# Designing a nanobody against a bacterial HEPN domain protein

The target is a bacterial HEPN domain-containing protein, or possibly one domain of it. Its binding site combines an acidic helix near the C-terminus with an N-terminal stretch of loop and helix bearing both charged and hydrophobic residues.

Target sequence: MKKTEKVVELIKVIKRDKVVPLKVHLAFRPIFNIDCYREAVLHRFIDLCEGALTLLKSGNHVAAVVSARAAQESFAVIAYLSFKLEAFEKDHDLAELLNTMHRLSIGWKGDEEFPEMINVLTCIDKVSKTLDPEFRNIYNILSESAHPNYQGVLGAYSTPNHDTKEVVMGISPKSDERLSNLVVTTIQVCALLFEHIQEEFETRMNIALDICIDLHEQGKLSEVFYAK

Starting nanobody: QVQLQESGGGLVQAGGSLRLSCAASGSLDNILYEGWYRQAPGKEREFVATIRVFGRTLYADSVKGRFTISRDNAKNTVYLQMNSLKPEDTAVYYCAVVIRSRRLRGDDYAYWGQGTQVTVSS

Co-folded model of the target and the binder:
Amino acid sequence: MKKTEKVVELIKVIKRDKVVPLKVHLAFRPIFNIDCYREAVLHRFIDLCEGALTLLKSGNHVAAVVSARAAQESFAVIAYLSFKLEAFEKDHDLAELLNTMHRLSIGWKGDEEFPEMINVLTCIDKVSKTLDPEFRNIYNILSESAHPNYQGVLGAYSTPNHDTKEVVMGISPKSDERLSNLVVTTIQVCALLFEHIQEEFETRMNIALDICIDLHEQGKLSEVFYAK
Amino acid sequence: QVQLQESGGGLVQAGGSLRLSCAASGSLDNILYEGWYRQAPGKEREFVATIRVFGRTLYADSVKGRFTISRDNAKNTVYLQMNSLKPEDTAVYYCAVVIRSRRLRGDDYAYWGQGTQVTVSS
Repeated sequence: MKKTEKVVELIKVIKRDKVVPLKVHLAFRPIFNIDCYREAVLHRFIDLCEGALTLLKSGNHVAAVVSARAAQESFAVIAYLSFKLEAFEKDHDLAELLNTMHRLSIGWKGDEEFPEMINVLTCIDKVSKTLDPEFRNIYNILSESAHPNYQGVLGAYSTPNHDTKEVVMGISPKSDERLSNLVVTTIQVCALLFEHIQEEFETRMNIALDICIDLHEQGKLSEVFYAK
Repeated sequence: QVQLQESGGGLVQAGGSLRLSCAASGSLDNILYEGWYRQAPGKEREFVATIRVFGRTLYADSVKGRFTISRDNAKNTVYLQMNSLKPEDTAVYYCAVVIRSRRLRGDDYAYWGQGTQVTVSS
């Protein structure tokens, strides 16, 4: 608990309260929009991390699991975007980068007025492949306890006594230990992974800015983005 | 922490040249944006030119081919060479920089000079 709280406090120091665009040139607008979105997701991630730990301290174990799962999803979105910035560094495909950003930020399933959403499992699986091989397994375990199924209902809130034929309702000491460890481990892993990738993300953003300048000078900066 | 001082403005006839300087005091880490802006009377402040840390440049369409931005890293100074000046270039010229601190707090900081007047007469 205390180590995890300290890592979350460290990340809070990194977040920004405002993003400052000088409106230097329209060529920088794509990267400014990504910077704003990433910062908004980081604020969401921090809030969910703190919320999960507070709920756990209050004995609200399943609510803490729901918050921890949402925090893990938020980290995965940031990591996925970092991967797409790396791909942009290599292929200079601004249209693909912006399509990814739009699908992450405003994508919607089953509504033709919006771009097709990116499945969060795509982001989770990318983290598993590139950063932490257990990341998807943690997500699956969180999901089992977050949904109204066995692990989230009877497995969490009941303890049968086969000798007395009684069923005791509420979080047992064993369920408390299991769910508490799941929440704390999830938040700690995500926070440490964020700390690990933050400098890399900033480097990729700066490279992306320079690539956008190159694309503008080549006449390849899409008129589609400026026309919209 | 960072102070920007413009110099080199003045009165010049159309077709003439001026060189603006922006000297920075302090350390400039992690520059996001650096360059020149201008504001004519009764108009909004507009972008003129920017230079990136590795030398890439961008210009407003209205000054492209006439103005050149450059940097002397040893003097921590950014220059704007203005050639073929027109009466429409008459404005107060500002230099600006946005930096992102890489220490424990990652806030963005914007710094502006006080401005230097450029007047181009017919």

However plausible they seem, all structures and binding effects here are computed predictions, not measurements. Residues are numbered sequentially along each chain, not by an antibody scheme. Each step makes one or more swaps in the template, the best nanobody so far.

## CDR2 and the acidic helix

Is binding tighter or looser with arginine in place of Phe54? Tighter, by prediction. The phenylalanine has no lasting contact with the target, whereas arginine brushes target Ile207 and Asp210. A positive charge probably suits this acidic surface, even without a salt bridge at this stage. This variant becomes the template.

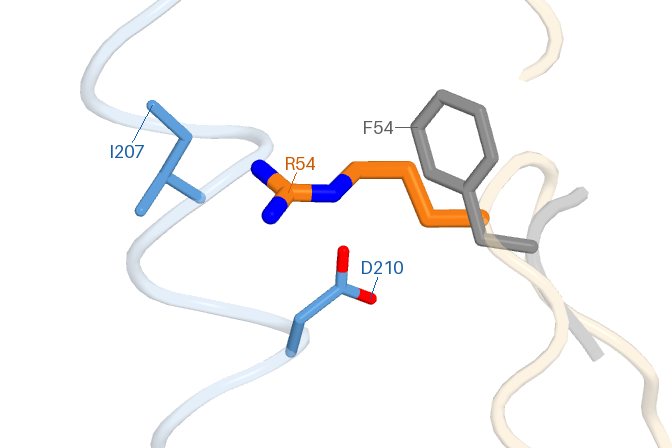
Arginine (orange) in place of Phe54 (gray), with target Ile207 and Asp210 in blue. These views use one predicted model apiece and draw its polar contacts as dashes; only those that persist from model to model count as bonds in the text.

What is expected of histidine in place of Arg56 together with glutamine in place of Leu58? Likely much weaker binding than the template's. Arg56 lies against target Asp210 and Ile213 and forms a salt bridge with Asp214, while Leu58 rests on target His25 and His216. The variant cannot be placed reliably. Losing the charge, the hydrophobic packing or both could be responsible, and neither swap is kept.

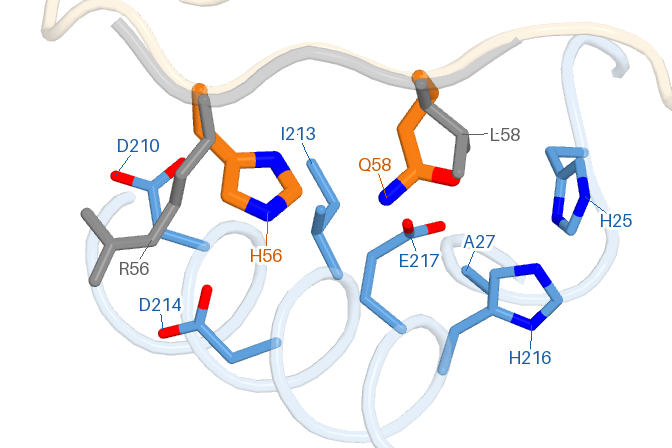
Histidine in place of Arg56 and glutamine in place of Leu58, overlaid on the earlier pose near target His25, Asp214 and His216.

## CDR1 and CDR3 at the hydrophobic patch

Will the target be held less tightly with histidine in place of Tyr33? Yes, less tightly in the prediction. This CDR1 tyrosine packs against target Leu22 and Val24, and with histidine the binding geometry is uncertain. A smaller, more polar ring may cover these greasy side chains less well. Tyr33 stays.

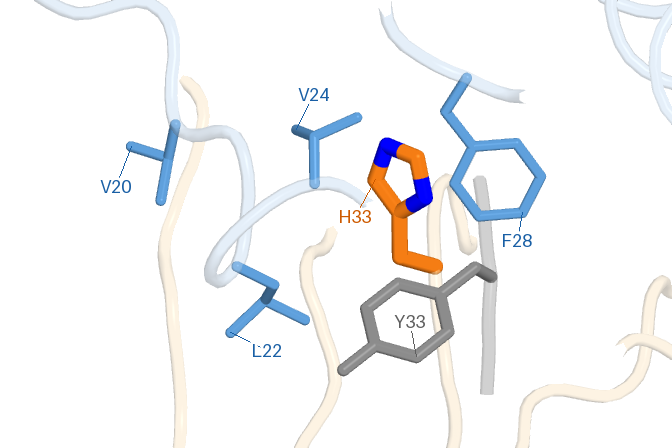
Histidine in place of Tyr33, with target Val20, Leu22, Val24 and Phe28.

Does glutamate in place of Val98 tighten or loosen binding? It loosens the modelled binding. The CDR3 valine sits against target Val20, which glutamate only grazes. Binder Tyr37 gains a hydrogen bond to the backbone of target Lys23, but that apparently cannot offset a charge placed beside a nonpolar surface. The swap is dropped.

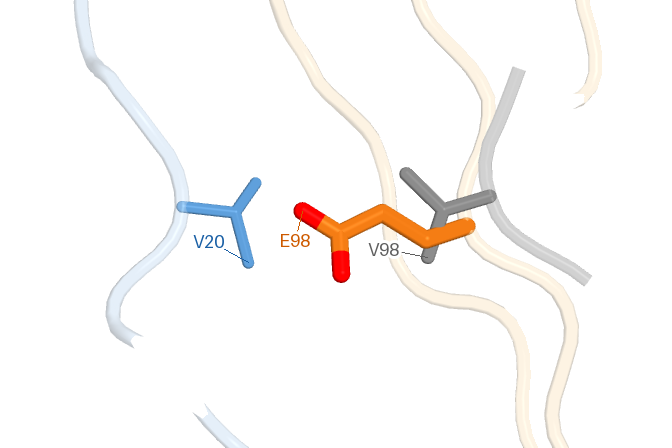
Glutamate in place of Val98, beside target Val20.

## CDR2 and CDR3 across the site

How should asparagine in place of Arg52 compare with the template? Binding is predicted to suffer greatly. This CDR2 arginine hydrogen-bonds to the side chain and backbone of target Asn206, lies along Leu209 and Ile213, and pairs with Asp210. The variant has no dependable pose, so its contacts are unknown, though asparagine presumably replaces too little of this network. The template stands.

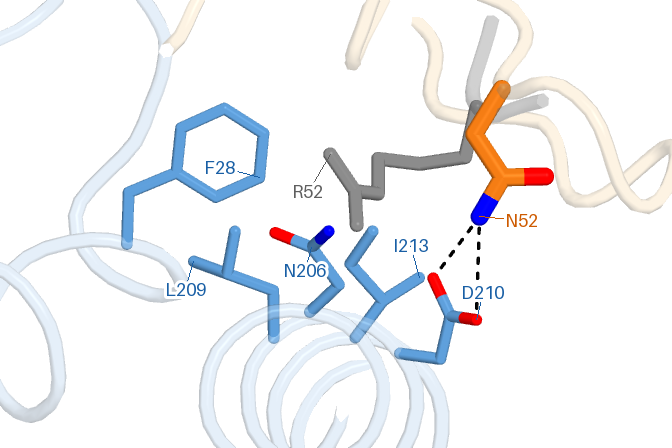
Asparagine in place of Arg52, with target Asn206, Leu209, Asp210 and Ile213.

Is the hold weaker with glutamate in place of Arg52, asparagine in place of Arg54 and glycine in place of Arg56? Yes, far weaker as computed. In the template these arginines gather around target Asp210, and Arg56 also pairs with target Asp214. No trustworthy arrangement emerges for the variant. Turning a positive loop negative plausibly repels the acidic helix, although each swap's share is unknown. None is retained.

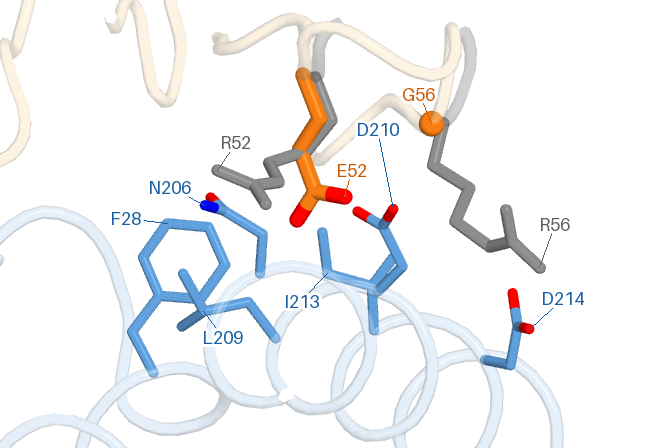
Glutamate in place of Arg52 and glycine in place of Arg56, overlaid on the earlier pose near target Asn206, Asp210 and Asp214.

Tighter or looser with glutamine in place of Leu58, serine in place of Arg100 and tyrosine in place of Gly106? Much looser, the prediction says. The swaps remove the leucine against target His25 and His216 and the arginine bridging to target Asp35 and Glu202. They also add bulk where glycine skims target Val13 and Arg16. The variant's placement is uncertain and no single swap can be blamed. All are discarded.

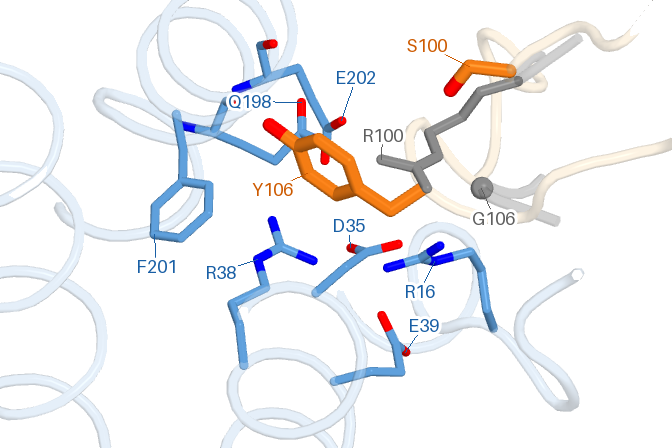
Serine in place of Arg100 and tyrosine in place of Gly106, overlaid on the earlier pose near target Arg16, Asp35 and Glu202.

What is the expected effect of arginine in place of Leu58? Likely a severe loss of binding. Leucine nestles against target His25 and His216, whereas the arginine variant finds no convincing fit. This spot seems to prefer a compact hydrophobic side chain to a long charged one, despite the acids nearby. Leu58 remains.

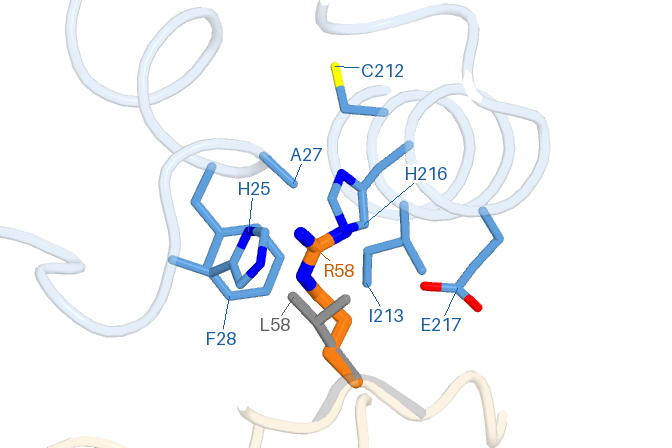
Arginine in place of Leu58, overlaid on the earlier pose near target His25, Phe28, Ile213 and His216.

Will binding slacken with lysine in place of Gly106? No, it is predicted to stay about equally tight. Glycine's faint contact with target Val13 and Arg16 gives way to lysine lying against target Ile14. The new contact brings no evident benefit, and the template keeps glycine.

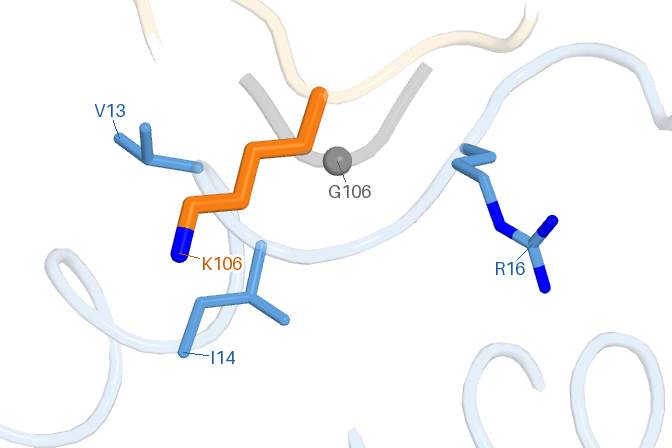
Lysine in place of Gly106, with target Val13, Ile14 and Arg16.

Is the grip tighter or looser with lysine in place of Arg56 and tyrosine in place of Val98? Tighter, as modelled. Lysine preserves arginine's packing and its salt bridge to target Asp214. Tyrosine keeps the contact with target Val20 and extends to Val24 and Phe32. Binder Leu32 and Tyr33 also reach target Phe32, and binder Arg52 meets target Phe28, while binder Asp108 stops packing against target Val20. Fuller hydrophobic coverage is a plausible cause, but neither swap is tested alone. Both enter the template.

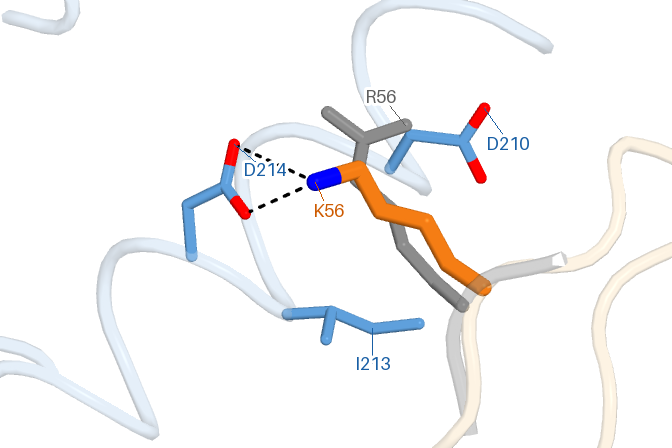
Lysine in place of Arg56, with target Asp210, Ile213 and Asp214.

## The middle of CDR3, with CDR2 alongside

How is isoleucine in place of Ser101 expected to fare against the template? It likely binds far worse. Serine lightly touches target Arg16, and isoleucine makes no stable contact. Elsewhere, binder Leu32, Tyr98 and Arg100 lose their packing against target Phe32, Val24 and Met205 respectively, although binder Arg102 gains a salt bridge to target Glu199. The local contacts do not explain so large a drop, but the branched side chain may reshape the loop. Ser101 stays.

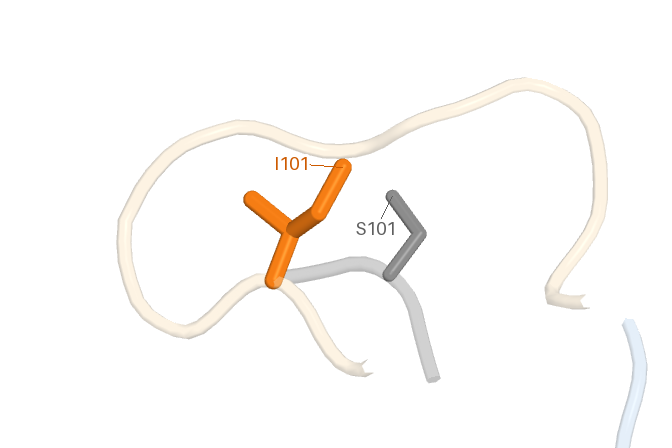
Isoleucine in place of Ser101, with no target residue near enough to draw.

Is the target bound less tightly with tyrosine in place of Arg100? Yes, far less tightly by prediction. Although close to the target's positive Arg16 and Arg38, the arginine forms salt bridges with target Asp35 and Glu202 and leans on Met205. Tyrosine merely grazes target Glu202 and Asn206. Other binder residues gain contact with target Leu22 and Val24 but lose it with Phe32 and His216. The missing charge pairs probably matter most, and Arg100 is kept.

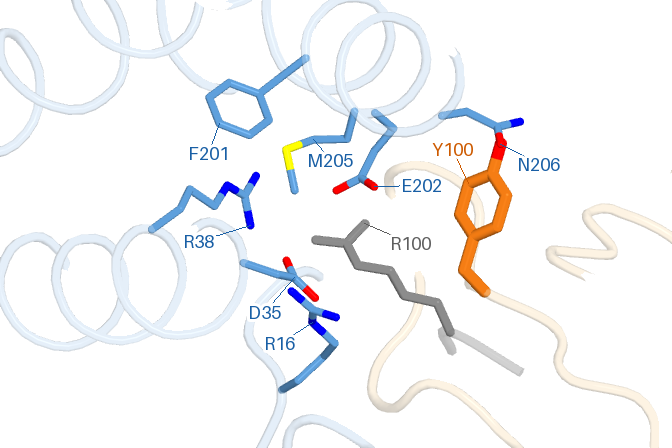
Tyrosine in place of Arg100, with target Arg16, Asp35, Glu202 and Met205.

Does binding tighten or loosen with threonine in place of Arg52, tyrosine in place of Arg102 and glycine in place of Arg103? It is computed to tighten. Threonine gives up much of arginine's network, yet still touches target Leu209 and hydrogen-bonds to Asp210. Position 102 trades a salt bridge with target Glu202, and a like charge near Arg16, for packing against Ile14. Gly103 turns a glancing contact with target Val13 into a hydrogen bond between backbones.

Binder Tyr33 also gains target Leu22 and Leu209, and binder Val53 meets target Asn206, while some packing against target Phe32 and His216 disappears. Arginine is thus dispensable at 52 in this setting. Threonine may fit where asparagine does not, or the CDR3 swaps may compensate. All three are carried forward.

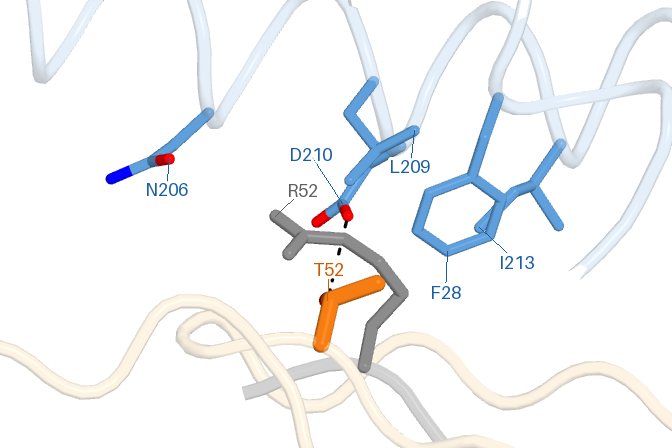
Threonine in place of Arg52, with target Phe28, Asn206, Leu209 and Asp210.

What outcome is expected from glycine in place of Asp107? Likely stronger binding than the template's. Aspartate hydrogen-bonds to the backbone of target Asp17 and Lys18 and rests against Lys18, but its charge lies close to that of Asp17. Glycine only skims target Arg16, Asp17 and Lys18. Relief of repulsion, or a freer backbone, may outweigh the lost bonds. The swap is kept.

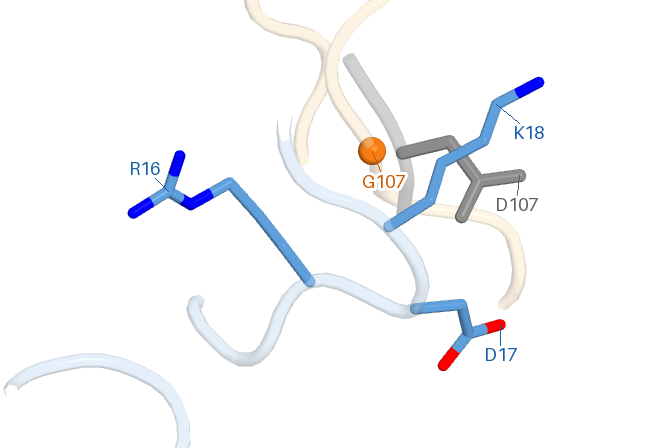
Glycine in place of Asp107, with target Arg16, Asp17 and Lys18.

## The whole interface

This last variant is the best overall. It carries Thr52, Arg54, Lys56, Tyr98, Tyr102, Gly103 and Gly107, has a confidently modelled interface, and is predicted to bind far better than the starting nanobody.

Final sequence: QVQLQESGGGLVQAGGSLRLSCAASGSLDNILYEGWYRQAPGKEREFVATITVRGKTLYADSVKGRFTISRDNAKNTVYLQMNSLKPEDTAVYYCAVYIRSYGLRGGDYAYWGQGTQVTVSS

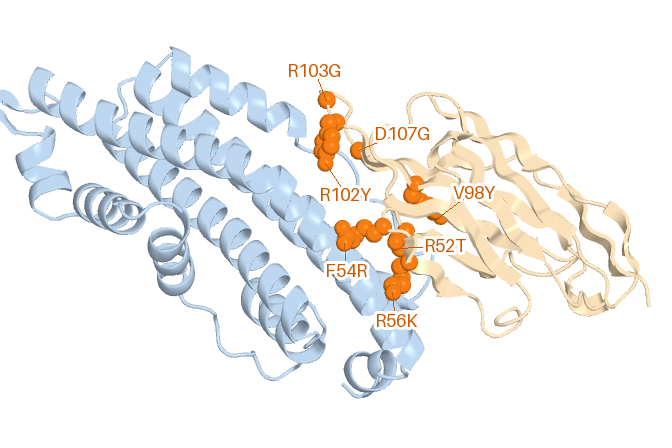
The final complex, with the target pale blue, the binder pale orange and side chains that differ from the start as orange spheres.

The predictions favor positive side chains facing the target's acids: binder Arg54 at Asp210, lysine or arginine at 56 for Asp214, and Arg100 at Asp35 and Glu202. Binder position 52 does well with a residue that both touches target Leu209 and bonds to Asp210, as arginine does, or threonine in its final context.

They also favor hydrophobic cover, with binder Tyr33 and Tyr98 around target Val24 and binder Leu58 against target His25. Along the target stretch from Val13 to Lys18, the preferred CDR3 uses glycines and backbone hydrogen bonds, with Tyr102 resting on target Ile14.

In the binder, the predictions argue against histidine at 33, asparagine at 52, arginine at 58, acids at 98 or 107, tyrosine at 100, isoleucine at 101, and stripping CDR2 of its positive charge.